Side-chain changes in a minibinder against a PaaI family thioesterase

The starting design was a 67-residue minibinder that laid two helices across a PaaI family thioesterase from an uncultured Psychroserpens species. All structures and binding effects described here were computed, not measured.

Target sequence: MKTLGAQLISITKGEVVISCTLNDTLTQQHGYFHAGVITSIADVACGYAALSTMPDGSDVLTVEFKTNFIRAAETDTIVAKGSVIKSGRTLTFCEGVVTNKAEDVIYATMQATMICLKPKL

Starting design: DDERKRFAVRMAKFLARKMKKVEKSGEDDEEVFYLLMSILLAIMAEGGLSPEEFEEFLEEVLEEASN

Computed backbone of the complex, before any changes:
């Protein structure tokens, strides 16, 4: 039986892995994850990875991203890995990859830029 | 652990902003909204928030969304 939702697979400094499994809401009988879901899980993985490198009390916002859709995600489970490429003083640059569960088929790649919002004193 | 909880709240704020953007887009993308809600729930649970703390967080987010 398929269940709704995502799971936090791994959270380390600069790298976050999230999985998402099919349910009726996500697929609507297609048997695949549509582009909006693919883009969103990658964006979140990147944002989470970026936040893990930022100072306590700061917030993160997505500035921009580009998604390349490599292959239709005709699968039961997708895995999004967000990785920090470079953490600057203000901007953090991330790479996202969306794969199957075994991580040997790539469905999409993402390049994302995140901005650190410092807390007010 | 207060650090774990604070980190979970910061990430939850990021997700809440994404969910608000989905609502405002005028495109009712139900699948994206459910994905974001699922991740939000997972993050709050991993951060060790009680149901009461989670409800308090949601009230704060809703007040921000009203502005």
């Amino acid at each position: 039986m398929k269940t709704l939702g995502a799971q936090l697979i791994s959270i380390t400094k600069g790298e976050v892995v999230i999985s998402c499994t099919l349910n009726d809401t996500l697929t609507q009988q297609h048997g695949y994850f549509h582009a909006g879901v693919i883009t969103s899980i990658a964006d979140v993985a990147c944002g989470y990875a970026a936040l893990s490198t930022m100072p306590d009390g700061s917030d993160v916002l997505t500035v921009e991203f580009k998604t390349n859709f490599i292959r239709a995600a005709e699968t039961d489970t997708i895995v999004a890995k967000g990785s920090v490429i470079k953490s600057g003083r203000t901007l953090t640059f991330c790479e996202g990859v969306v794969t199957n569960k075994a991580e040997d088929v790539i469905y999409a790649t993402m390049q994302a830029t995140m901005i650190c919002l410092k807390p007010k004193l | 652990d207060d650090e774990r909880k604070r980190f979970a709240v910061r990430m939850a704020k990021f997700l809440a902003r994404k969910m608000k953007k989905v609502e405002k887009s005028g495109e009712d993308d139900e699948e994206v909204f459910y994905l974001l809600m699922s991740i939000l729930l997972a993050i709050m649970a991993e951060g060790g928030l009680s149901p009461e703390e989670f409800e308090e967080f949601l009230e704060e987010v809703l007040e921000e969304a009203s502005n």

The first helix placed Phe7, Met11, Phe14 and Leu15 on a hydrophobic surface around target Val44, Tyr48 and Leu51, while Arg6, Arg17 and Lys18 paired with target aspartates. The second helix added nonpolar contacts through residues including Val32, Leu35, Ile39 and Ile43. Each design was made from and compared with the template, the best design up to that point.

The first change was Glu31→Asn, at a second-helix residue that rested against target Leu26 and His34. According to the prediction, this variant bound about as well as the template, which was retained. Asn31 reached only Leu26, suggesting that the His34 contact contributed little.

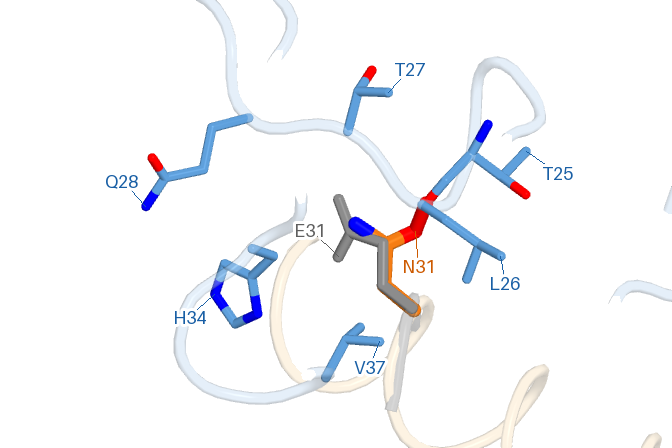
Glu31→Asn near target Leu26 and His34, with the old side chain gray, the new one orange and target residues blue. Only one of the repeated predictions is pictured each time, with dashes for its possible hydrogen bonds; the description keeps to bonds found in a majority of the models.

Arg10→Tyr replaced a first-helix arginine that touched target Leu51 and Asp56 and hydrogen-bonded to the Ser58 side chain and the backbone of Pro55 and Ser58. Carrying this change, the binder was expected to attach far less firmly. Tyr10 engaged only target Gly57, through packing and a backbone hydrogen bond. A hydroxyl probably could not replace the several donors that arginine offered this loop.

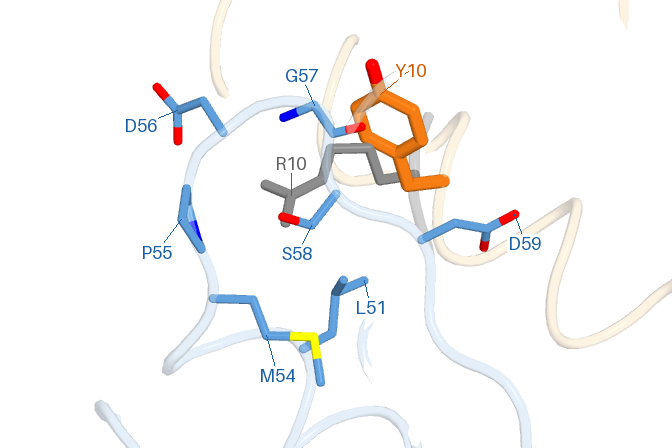
Arg10→Tyr beside target Leu51 and the loop from Met54 to Ser58.

Arg17→His/Leu35→Glu altered both helices. Arg17 had formed a salt bridge with target Asp59 and touched Leu61, while Leu35 sat among target Cys20, Val37, Ser40 and Ile41. Per the model, the pair probably impaired recognition. His17 lost the salt bridge, and Glu35 hydrogen-bonded to target Ser40 and the Ile41 backbone but left Cys20. The broken charge pair, a carboxylate in a largely nonpolar pocket, or both could have been responsible.

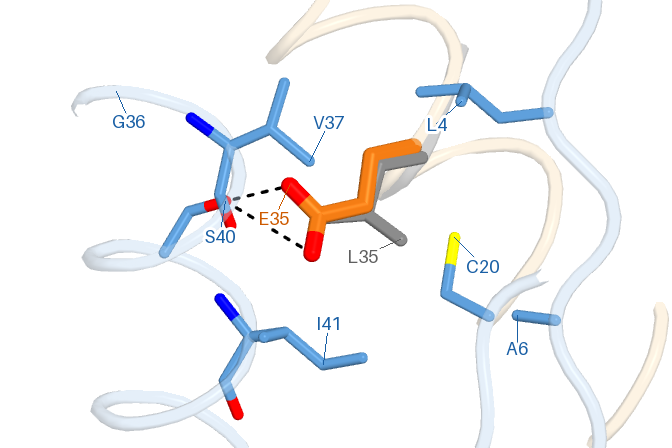
Leu35→Glu among target Cys20, Val37, Ser40 and Ile41.

Lys20→Val changed a first-helix residue with no persistent contact with the target. The variant was predicted to bind better and became the template. Val20 also stayed clear of the target, and some contacts elsewhere lapsed, so the interface did not explain the gain.

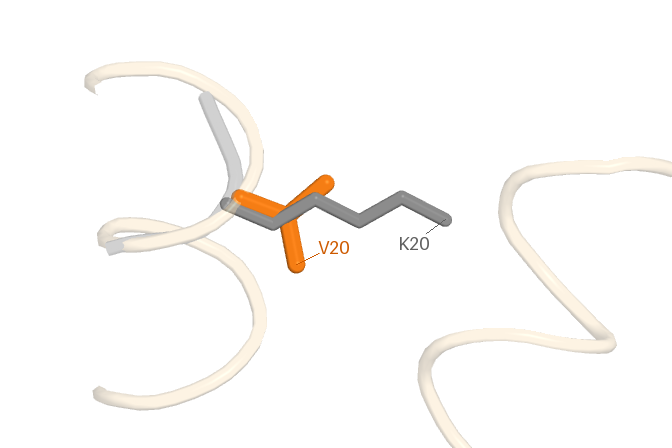
Lys20→Val, with no target residue near enough to be shown.

Arg6→Ala/Lys13→Tyr replaced first-helix residues that formed salt bridges with target Asp56 and Asp59, respectively. With these changes, the modelled binder attached less firmly. Neither new residue held a lasting contact. Loss of charge pairing along this acidic edge was a plausible cause, although the two changes were not tested separately.

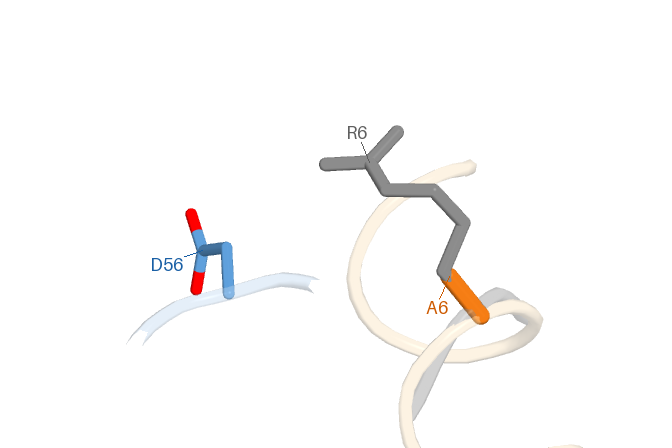
Arg6→Ala beside target Asp56.

Lys18→Arg/Ser38→Asp involved two polar sites. Lys18 had paired with target Asp43 and hydrogen-bonded to Thr62, and Ser38 had bonded to the backbone of target Leu4 and Ala6. The model indicated that recognition was probably much impaired. Arg18 kept the salt bridge but lost Thr62, while Asp38 touched both of the serine's partners but bonded only to Leu4. Both sites may have required a precise hydrogen-bond geometry, but their shares of the loss were unresolved.

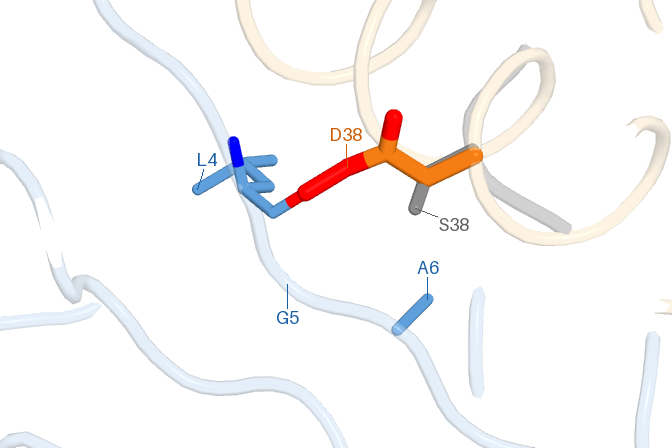
Ser38→Asp next to target Leu4, Gly5 and Ala6.

Leu15→Val shortened a first-helix side chain lying against target Val44 and Tyr48. Predicted binding was essentially unchanged, and leucine was kept. Val15 only grazed Val44, but binder Phe7 and Met11 made new contacts nearby, which may have compensated.

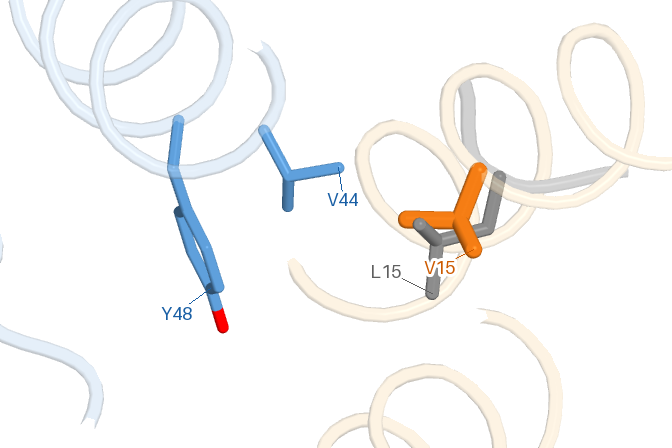
Leu15→Val opposite target Val44 and Tyr48.

Leu35→Trp enlarged the residue in the pocket lined by target Cys20, Val37, Ser40 and Ile41. Carrying tryptophan, the binder was expected to attach much less firmly. Trp35 left Ser40 and Ile41 and reached target Thr21, Leu22, Leu26 and Phe33. The ring was probably too bulky for the space that leucine filled, and touching more residues did not mean a better fit.

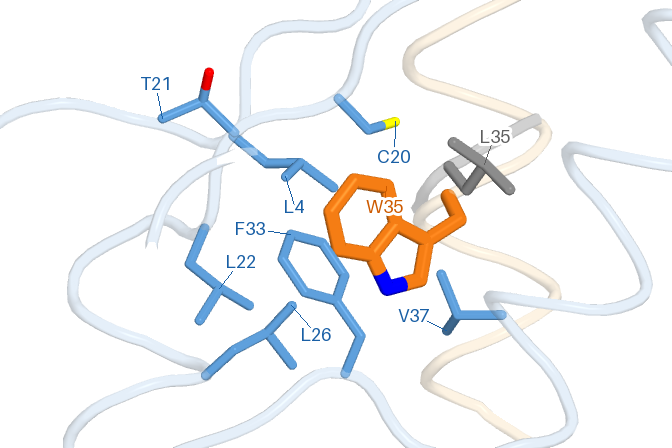
Leu35→Trp with target Cys20, Leu22, Leu26, Phe33 and Val37.

Ile43→Thr/Gly47→Phe lay farther along the second helix, where Ile43 touched target Tyr48 and the binder's glycine had no regular partner. Per the model, the pair probably enhanced recognition, and it joined Val20 in the template. Thr43 hydrogen-bonded to Tyr48, Phe47 met target Ile11, and binder Ile39 gained contacts with target Ile18 and Tyr48. A polar partner for the tyrosine and added hydrophobic coverage could each have helped, but neither change was isolated.

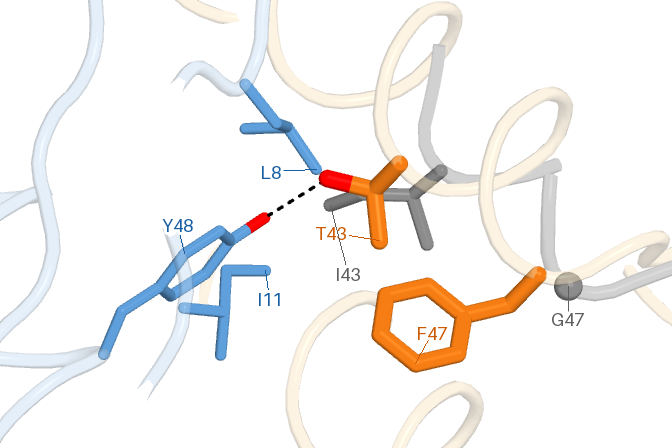
Ile43→Thr/Gly47→Phe near target Leu8, Ile11 and Tyr48.

Phe7→Leu/Ala8→Gly replaced a ring that contacted target Ile11, Leu51 and Ser52, and a neighbour outside the interface. According to the prediction, the variant bound much like the template and was not adopted. Leu7 retained only Leu51, Gly8 made no contact, and binder Arg10 gained a salt bridge with target Asp56. An aromatic ring thus appeared dispensable at position 7.

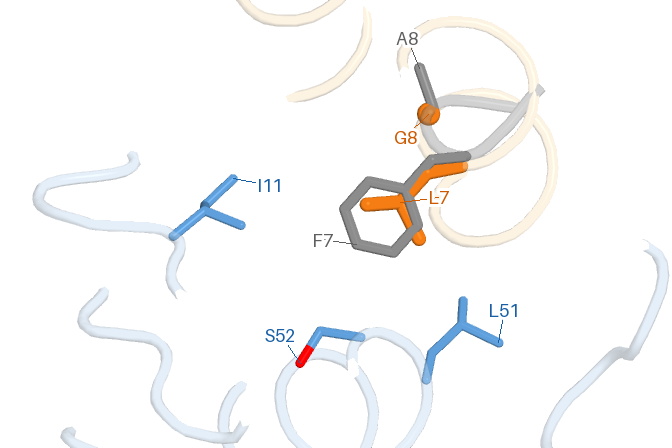
Phe7→Leu/Ala8→Gly with target Ile11, Leu51 and Ser52.

Tyr34→Asn changed a second-helix residue that, in this template, only brushed target Thr3. The binder was expected to attach with similar firmness, so the template stood. Asn34 lightly touched target Leu4, consistent with a peripheral position.

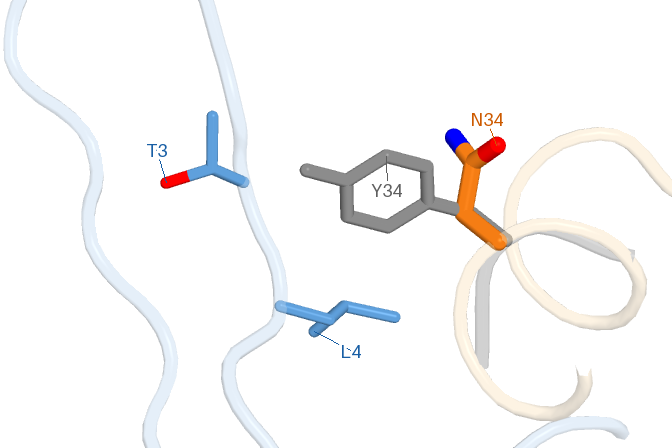
Tyr34→Asn near target Thr3 and Leu4.

In Met44→Ile/Glu46→Thr, the methionine had lacked a stable target partner, while the glutamate leaned on target Leu8. In the model, the pair probably left recognition intact, and it was not carried forward. Ile44 remained off the interface and Thr46 still met Leu8, a contact that apparently needed no charge.

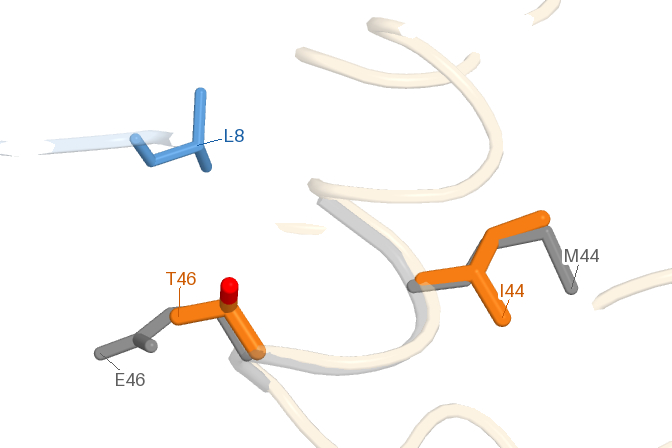
Met44→Ile/Glu46→Thr with target Leu8.

Phe14→Trp/Leu36→Glu changed a central ring lying over target Val44, Gly47, Tyr48 and Val60, and a leucine that skimmed Val44. The variant was predicted to bind worse than the template. Trp14 kept those partners and added target Leu51, and Glu36 hydrogen-bonded to target Ser40, but binder Arg10 lost packing against target Leu51, Asp56 and Ser58. The larger ring may have displaced the arginine, or the new charge may have been costly to bury.

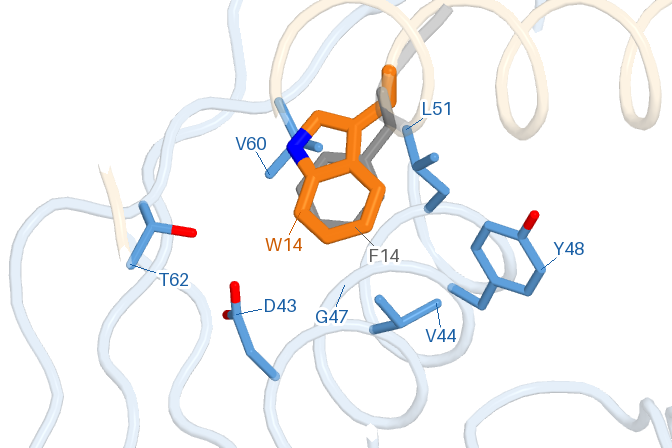
Phe14→Trp over target Val44, Gly47, Tyr48, Leu51 and Val60.

Glu46→Thr was then made alone, at the residue adjoining target Leu8. Computed attachment was about equally firm, and glutamate stayed. Threonine again preserved the contact, presumably through its nonpolar atoms.

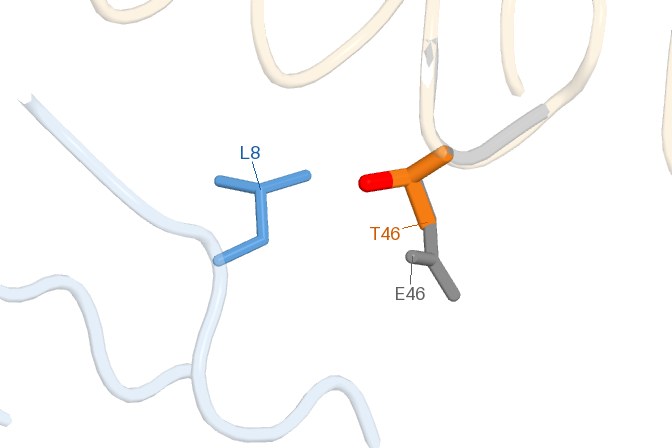
Glu46→Thr beside target Leu8.

Phe7→Met/Arg17→Leu replaced the ring against target Ile11, Leu51 and Ser52 and the arginine paired with target Asp59. Per the model, these changes probably impaired recognition. Met7 touched only Ser52, and Leu17 made a glancing contact with target Leu61. Both designs lacking Arg17 had fared worse, which suggested a role for its salt bridge, although each carried a second change.

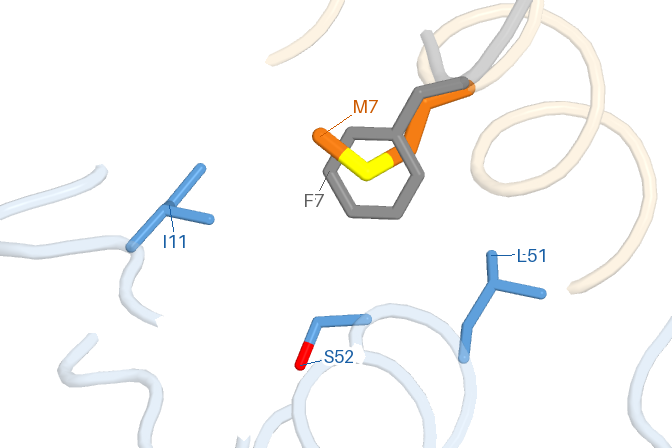
Phe7→Met near target Ile11, Leu51 and Ser52.

Glu31→Ala/Tyr34→Asn trimmed residues that touched target His34 and, marginally, Thr3. The prediction put binding about level with the template, which was kept. Ala31 still met His34 and Asn34 grazed target Leu4, again suggesting a tolerant rim.

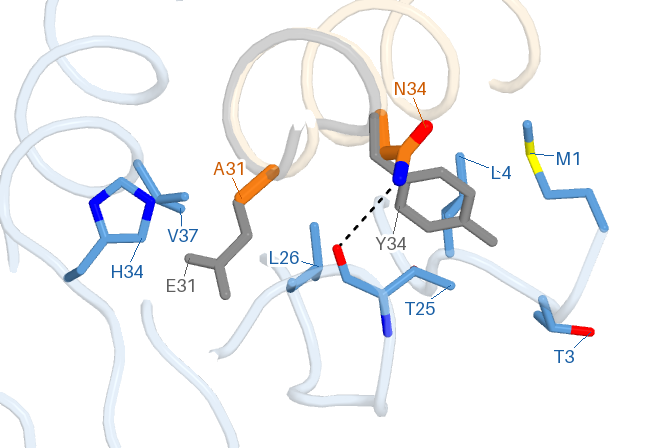
Glu31→Ala/Tyr34→Asn with target Thr3, Leu4, Leu26 and His34.

Asp2→Glu lengthened a residue near the binder's amino terminus, away from the target. The binder was expected to attach about as firmly, and the change was not kept. Glu2 preserved the charge and likewise found no partner, which probably accounted for the result.

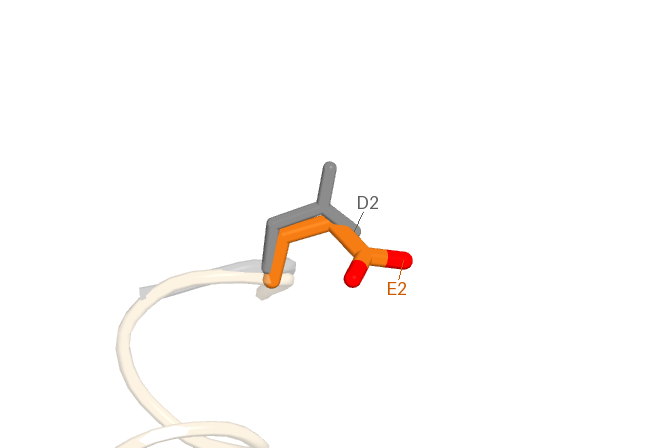
Asp2→Glu, with no target residue within drawing distance.

Glu46→Gln removed the charge from the side chain next to target Leu8. The model indicated that recognition probably remained intact, and the template was unchanged. Gln46 held the same contact, supporting the inference that charge mattered little there.

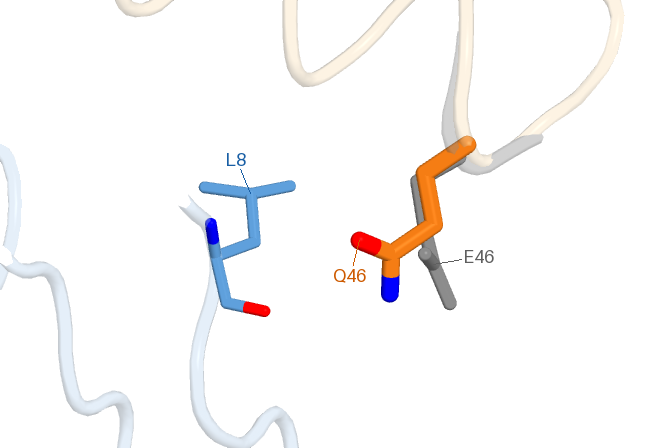
Glu46→Gln next to target Leu8.

The best design overall carried Lys20→Val/Ile43→Thr/Gly47→Phe. It was predicted to bind far better than the starting design, and its interface was modelled with confidence.

Final design: DDERKRFAVRMAKFLARKMVKVEKSGEDDEEVFYLLMSILLATMAEFGLSPEEFEEFLEEVLEEASN

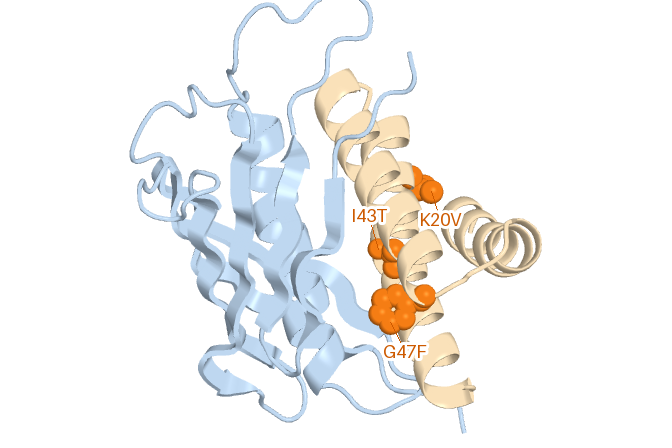
The final complex, with the target pale blue, the binder pale orange and the side chains of Val20, Thr43 and Phe47 as orange spheres.

The predictions favored a hydrophobic core of well-fitted side chains bordered by specific polar contacts. In the core, binder Met11, Phe14, Leu15 and Ile39 covered the target helix bearing Val44 and Tyr48, and Leu35 filled the pocket between target Cys20 and Ile41. Single changes argued most clearly for leucine at position 35 and for arginine at position 10, facing the target's Pro55 to Ser58 loop. Paired changes supported, less directly, keeping Arg6, Lys13, Arg17 and Lys18 opposite target Asp56, Asp59 and Asp43, and the small hydroxyl of Ser38 against the target backbone. Thr43 together with Phe47 was preferred near target Tyr48 and Ile11, and Val20 was favored for reasons the contacts did not reveal.

Binder positions 2, 8, 15, 31, 34, 44 and 46 tolerated the substitutions tried, and position 7 accepted leucine. The predictions disfavored tyrosine at 10 and tryptophan at 35, as well as combinations that removed salt bridges, enlarged Phe14, or placed acidic side chains at 35, 36 or 38.